The starting design is an 88-residue minibinder modelled against a DBB domain-containing protein from Clupeocephala.

Target sequence: MRVEFCSLLFQGDCLLTVQLGDEERLEDEEDVEFYLLFAGTSQRHLTSTLRISHVTLQAVCPAHDRCESVQVTLCSARPGGSVDSVAEERFNFVQDLALDMAQFLVSAAGQAEGLEGALLLDECQIPLQECERLDESLSLALRHLALPRGWSVLGTNGPGPQETLLHFAARRGLRKVALFLLQQPGGREALRLPNKQGFTPVSFAETRGHDQLQKLFSE

Starting design: GVKIRIIATPLSEEEREKIKEYQELPEELLEEHEDGDEEERAEALVEFFRENRGPYLVSVPLSPEQLDIFMKLLQELEEEEEEEEEEQ

Predicted structure:
Amino acid sequence: MRVEFCSLLFQGDCLLTVQLGDEERLEDEEDVEFYLLFAGTSQRHLTSTLRISHVTLQAVCPAHDRCESVQVTLCSARPGGSVDSVAEERFNFVQDLALDMAQFLVSAAGQAEGLEGALLLDECQIPLQECERLDESLSLALRHLALPRGWSVLGTNGPGPQETLLHFAARRGLRKVALFLLQQPGGREALRLPNKQGFTPVSFAETRGHDQLQKLFSE
Amino acid sequence: GVKIRIIATPLSEEEREKIKEYQELPEELLEEHEDGDEEERAEALVEFFRENRGPYLVSVPLSPEQLDIFMKLLQELEEEEEEEEEEQ
């Protein structure tokens, strides 16, 4: 069975949750409003927020015209007062397809047969011509995805033979994705873990000729 | 500065439809003022944000000029309201 993903526009189909760092708090005043400013190359977005708690705001993700990293500024506005820049951060606009793939792969990775279905993604008609674009888009989506608590590259199955996300990344030569996974719990353990066919991520990188990935795995 | 973390989660279909409906409002507003200058359009947009503060989340694309005008008008409208109350 072939899984098809469609990405037509870089639109905000997501809810953004903005959390302040440790020991920071939003002002308690009810009349203080917070806005997000997204500064893209060709588009800038002014985005309203809803205060959920003393440390949390919600906003809709802007509909953006391209995949890119932008600066986001959190502004506070007071009646009769100044508009102040409270915080600045980077935000990555990604394709919806990459986010959908990331969510599918993360949810499937802990199941013995689930990631076998993910191998069918190799046969999806994705408009990406080279693995570089898929690698960048998927790595960005994974970094922004809220991973389940206690998530591991090995999932709940432990170290027995299985197809992990690292196998998937190695098969396709996705260096940025592989780097991200190596930084996660279970990532280094998965590097030499055979799947049910006896292949490891290292063996995939070698047999498929992914030179930069082989270098990454030997470090 | 304050350090922040931004987390994206998918919208439900119901949420997506409702938010899409609200996103059309500022676009329609700006079209109604298409023949006006940037200050007129920015003023209309400031009024929209002030009236729609509840659970209605919207995002509006702005040029750098529109953003500057918007921020200035937000402060000036607050000042004008205070002056009118004092005169009454």

The binder lays two strands against the target. Its first pairs with the target's backbone from D13 to G21, while its second follows the target from R44 to S48. Helices add side-chain contacts, with the binder's F49 and F70 both resting on the target's L46. All structures and binding changes here come from computation, not measurement.

## Round 1: L57R and V60L

Q: Is complex formation favoured or disfavoured by L57R with V60L?

A: Disfavoured, in the prediction, so the starting design remains the reference. The binder's L57 packs against the target's T49, L50 and A59. Arginine hydrogen-bonds to the backbone of T49 and touches S48, but leaves L50 and A59. Leucine at binder position 60 loses the valine's backbone bond to the target's L46. Either loss could be responsible.

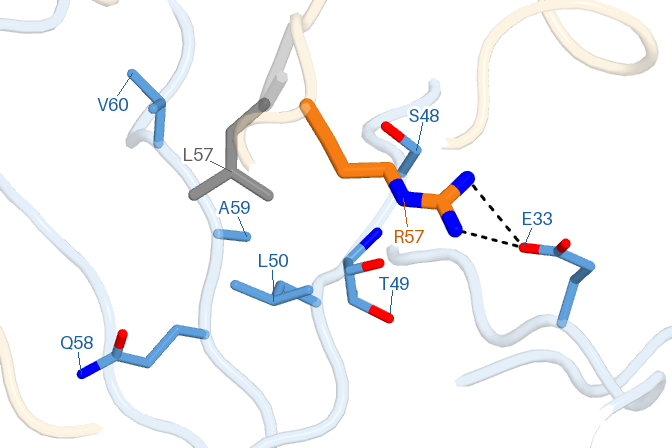
L57R near the target's S48, T49, L50 and A59, with the old side chain gray, the new one orange and target residues blue. These views use one predicted model apiece and draw its polar contacts as dashes; the discussion ignores those that don't recur across predictions.

## Round 2: L77T

Q: Should L77T be considered a gain-of-binding variant?

A: Yes, it is predicted to gain binding, and it becomes the reference. Neither leucine nor the smaller, more polar threonine makes steady contact with the target from this binder loop. Small gains and losses appear elsewhere, but the contacts do not explain the improvement.

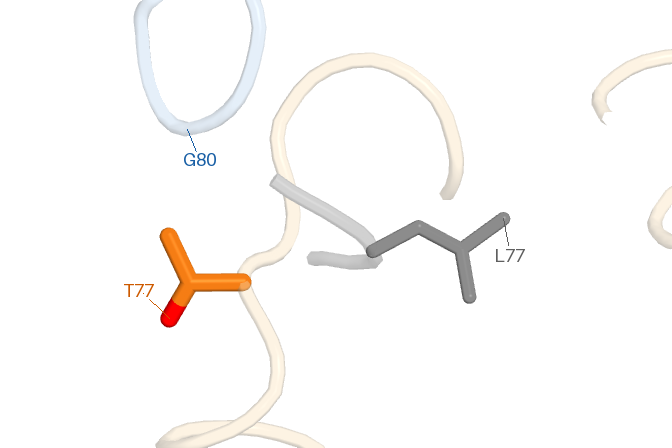
L77T near the target's G80, with the old binder laid onto the new pose.

## Round 3: I7A, F49E and L67A

Q: Are I7A, F49E and L67A together a help, a hindrance or neither?

A: A large predicted hindrance, and they are dropped. The binder's A7 keeps its backbone bond to the target's T17. In the second helix, glutamate trades the phenylalanine's packing on the target's Y35, L46 and S48 for a hydrogen bond to S48. In the third, alanine hardly reaches the target's L37. The pose also shifts. Lost hydrophobic packing is a likely cause, though no single replacement can be blamed.

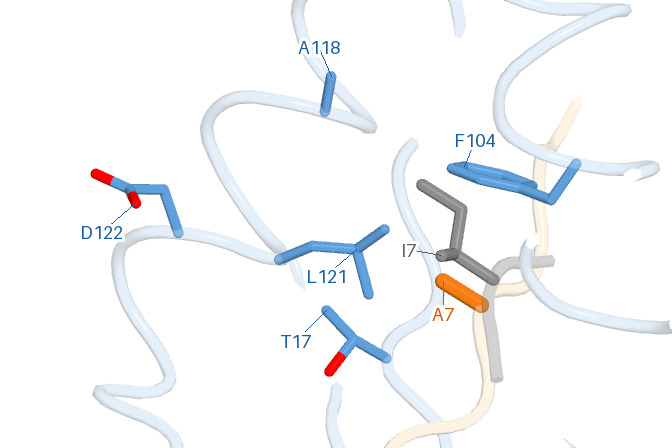
I7A with the target's T17, F104 and L121.

## Round 4: I4M and M71F

Q: If the I4M, M71F variant were built, would it beat the reference?

A: Most likely yes, by the prediction, and both replacements carry forward. In the binder's first strand, methionine keeps the isoleucine's contacts with the target's V18, L20, A87 and E89, and adds V72, L74 and E88. Its longer, flexible side chain may fit this largely hydrophobic patch better. The binder's F71 sits on the target's V83, as M71 does. Their separate contributions are unknown.

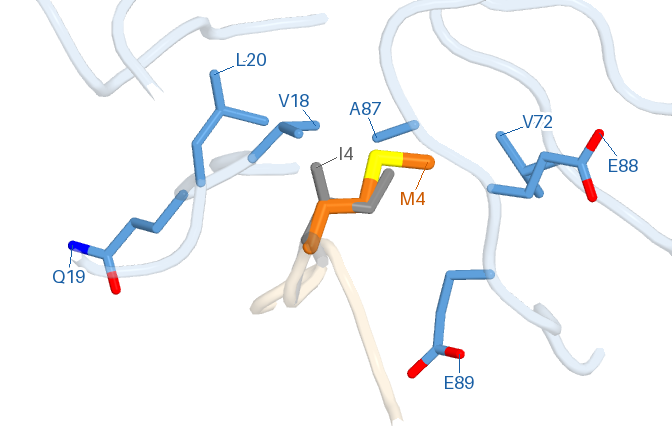
I4M among the target's V18, L20, V72, A87, E88 and E89.

## Round 5: E78R

Q: Does E78R bring about stronger binding than the reference?

A: No, predicted binding weakens, and the glutamate stays. The binder's E78 only grazes the target's P79. Arginine packs on P79, forms a salt bridge with the target's E33 and hydrogen-bonds to the backbone of its D31. Meanwhile, the binder's Q75 and T77 lose their packing on the target's V83 and G80, respectively. The new polar bonds may not repay those losses, since exposed charges are already well served by water.

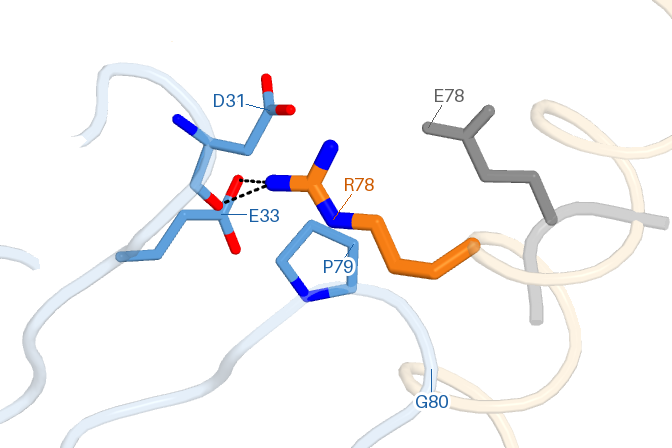
E78R with the target's D31, E33, P79 and G80.

## Round 6: P10H and F70S

Q: True or false: the P10H, F70S variant binds less tightly than the reference.

A: True, it is predicted to bind far less tightly and is set aside. Histidine in the binder's first strand reaches the target's F5, whereas proline just brushes the target's D13. Serine, however, gives up the packing of the binder's F70 on the target's Y35 and L46, and the binder's F49 also loses L46. Uncovering this hydrophobic surface plausibly does the damage, although P10H may contribute.

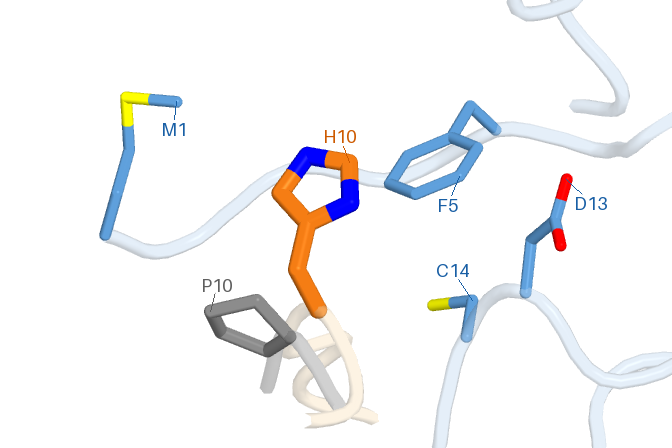
P10H with the target's F5, D13 and C14.

## Round 7: T9D and L67I

Q: Do T9D and L67I favour or disfavour the complex?

A: Neither; computed binding is about the same, and the reference stands. The binder's D9 keeps the threonine's bond to the target's L15, which uses only backbone atoms. Isoleucine at binder position 67 still packs on the target's L37 and R44, though no longer on L46. A similar hydrophobic side chain seems adequate there.

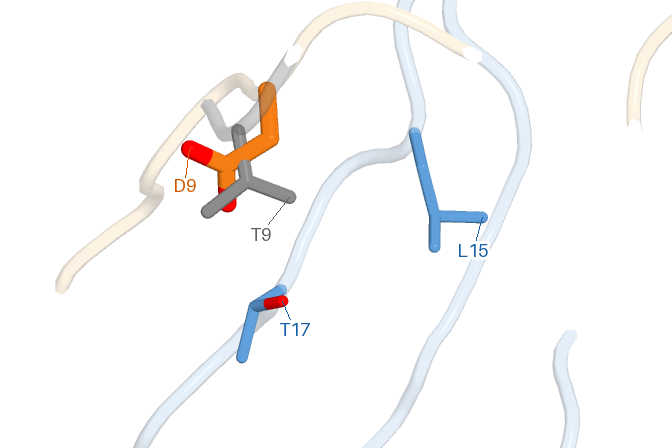
T9D beside the target's L15 and T17.

## Round 8: V2G, L11M and P61E

Q: Does the combination of V2G, L11M and P61E count as a gain of binding?

A: Yes, a predicted gain, and this is the new reference. The binder's V2 has no steady contact by now, but glycine forms backbone bonds with the target's V86 and E88, perhaps because its flexibility lets the strand's end settle. The binder's M11 preserves the leucine's contacts with the target's D13, C14 and L15. In the second strand, E61 keeps the proline's contact with the target's Q43 and adds H45. The credit belongs to the set.

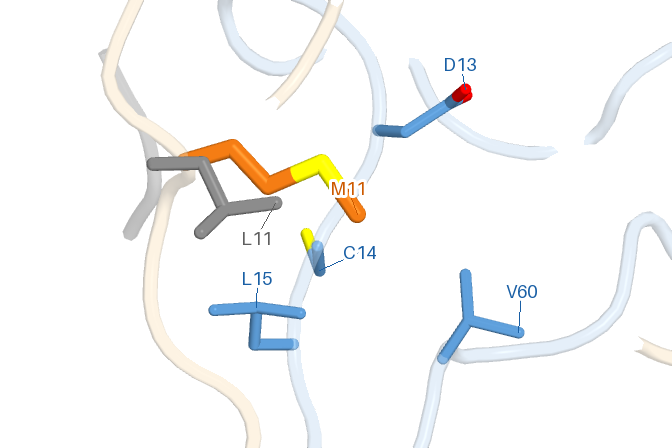
L11M with the target's D13, C14 and L15, the old binder laid onto the new pose.

## Round 9: G1S, G36S and P64E

Q: What is the verdict on G1S, G36S and P64E: help, hindrance or neither?

A: Neither, really, in the prediction, so none is kept. The binder's first residue goes from skimming the target's V86 to packing on its S85. Binder position 36 makes no steady contact either way, and E64 rests on the target's R44 just as proline does. No salt bridge appears, despite the opposite charges.

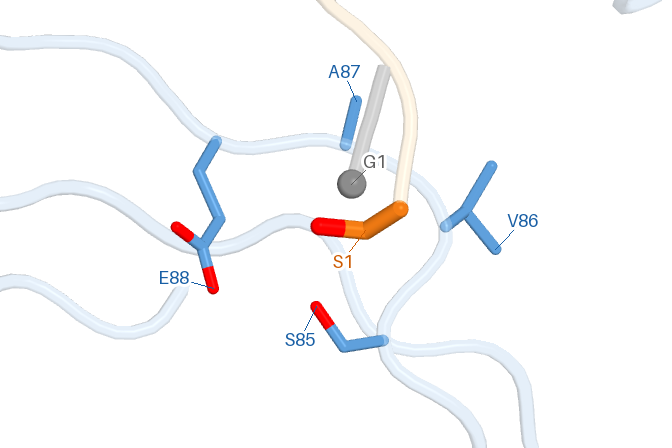
G1S near the target's S85, V86, A87 and E88.

## Round 10: G2Q, E61K and Q75Y

Q: Would a variant with G2Q, E61K and Q75Y outdo the reference?

A: Probably not; it is predicted to fall short and is dropped. Glutamine at binder position 2 loses the backbone bonds to the target's V86 and E88. The binder's K61 still touches the target's Q43 and H45. Tyrosine at binder position 75 loses the glutamine's backbone bond to the target's G80 and only skims its G81, S82 and V83. These losses may outweigh a new salt bridge between the binder's K3 and the target's E24.

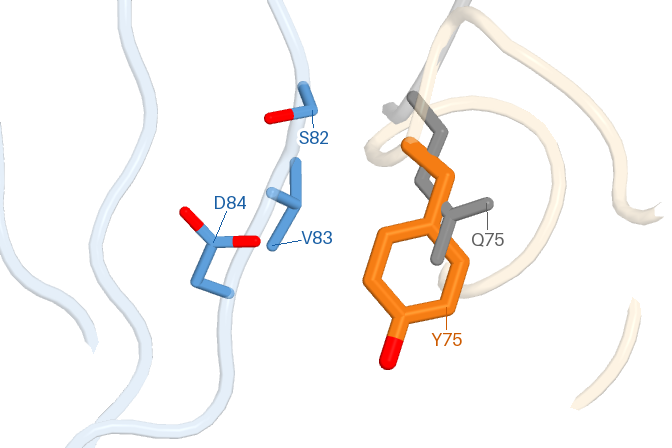
Q75Y by the target's S82, V83 and D84, with the old binder laid onto the new pose.

## Round 11: F49Q

Q: Does F49Q strengthen binding relative to the reference?

A: No, modelled binding weakens greatly, so phenylalanine stays. Its ring covers the target's Y35, L46 and S48, while glutamine retains only Y35. A polar amide is probably a poor substitute for a broad nonpolar face against leucine. This lone replacement also suggests that F49E accounts for at least part of the loss in round 3.

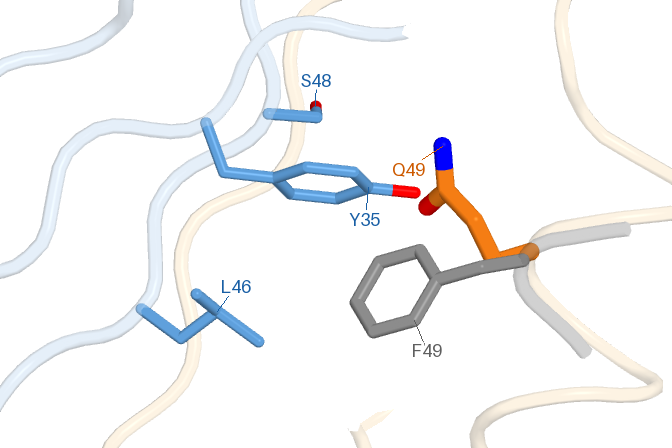
F49Q with the target's Y35, L46 and S48.

## Round 12: V58I, Q75L and E76F

Q: True or false: V58I, Q75L and E76F together loosen binding.

A: True, as predicted, and the reference is unchanged. The binder's I58 keeps the valine's hydrogen bonds to the target's S48. Its L75 still bonds to the target's G80 and packs on G81 and S82, but exchanges V83 for A77. At binder position 76, glutamate's faint contact with the target's G80 gives way to a phenylalanine with no steady partner. These modest changes do not clearly explain the decline.

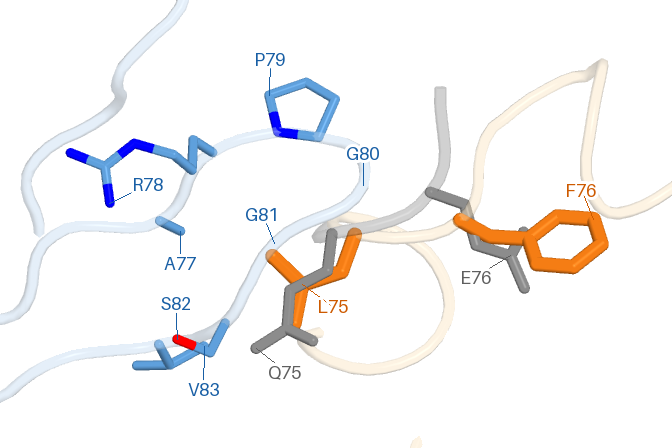
Q75L and E76F alongside the target's A77 through V83.

## Round 13: S59Q

Q: Is the complex favoured or disfavoured by S59Q?

A: Strongly disfavoured, by the computation, so serine remains. Both side chains pack on the target's T47 and P62 from the binder's second strand, but only serine hydrogen-bonds to T47. Nearby, the binder's E61 loses the target's H45, and its L67 loses the target's R44 and L46. Glutamine is probably too long to make the bond and let the neighbouring residues sit close.

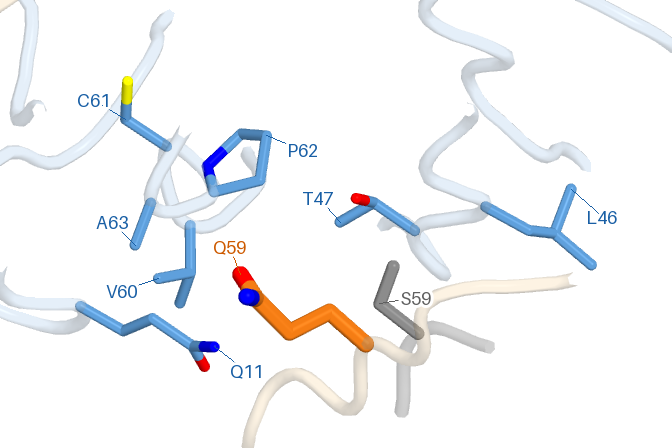
S59Q with the target's L46, T47 and P62.

## Round 14: I7M

Q: Is I7M a gain-of-binding variant?

A: No, it is predicted to be neutral and is not carried forward. Both binder residues make the backbone bond to the target's T17. Isoleucine packs on the target's F104 and L120, while methionine keeps F104 and trades L120 for M101, L105 and L121. This hydrophobic helical surface seems to accept either, and the wider reach brings no evident benefit.

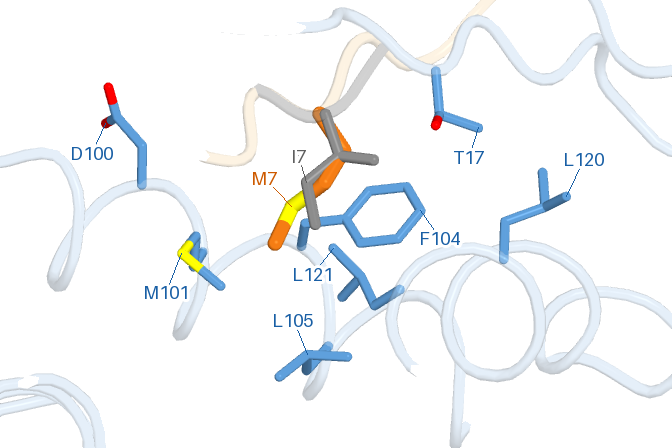
I7M with the target's T17, M101, F104, L105, L120 and L121.

## Round 15: E79A

Q: Does E79A help binding, hinder it or do neither?

A: Neither, according to the prediction, and the reference holds. Position 79, in the binder's last helix, makes no steady contact as glutamate or alanine, which may be why removing its charge matters little. Some packing slips elsewhere without an apparent cost.

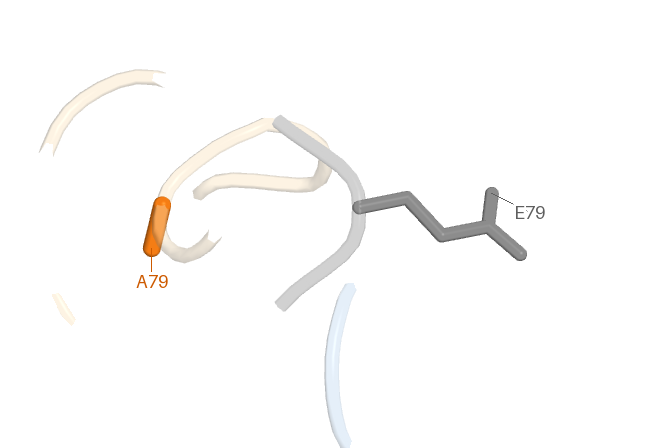
E79A, with the old binder laid onto the new pose and no target residue close enough to draw.

## What this target wants

The best design is the reference from round 8, carrying V2G, I4M, L11M, P61E, M71F and L77T. It is predicted to bind far better than the start, with a confidently modelled interface.

Final design: GGKMRIIATPMSEEEREKIKEYQELPEELLEEHEDGDEEERAEALVEFFRENRGPYLVSVELSPEQLDIFFKLLQETEEEEEEEEEEQ

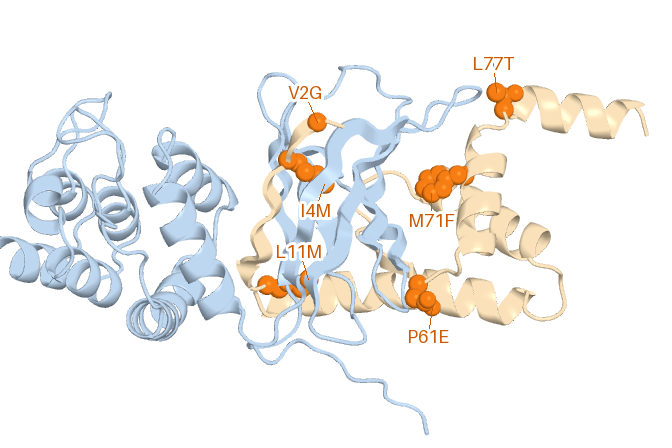
The whole final complex, with the target pale blue, the binder pale orange and side chains that differ from the start as orange spheres.

The predictions favour two well-paired binder strands backed by hydrophobic packing. The clearest preferences, each tested alone, are phenylalanine at binder position 49, over the target's Y35 and L46, and small, hydrogen-bonding serine at 59, beside the target's T47. Threonine at 77 is also preferred, for unclear reasons, and position 7 takes isoleucine or methionine.

Evidence from grouped replacements is less certain. It points to flexible glycine at binder position 2, methionine at 4, leucine or isoleucine at 67, phenylalanine at 70 and glutamine at 75. The predictions argue against polar or small side chains over the target's L46, extra length at binder position 59, and new salt bridges that come at the expense of existing packing or backbone pairing.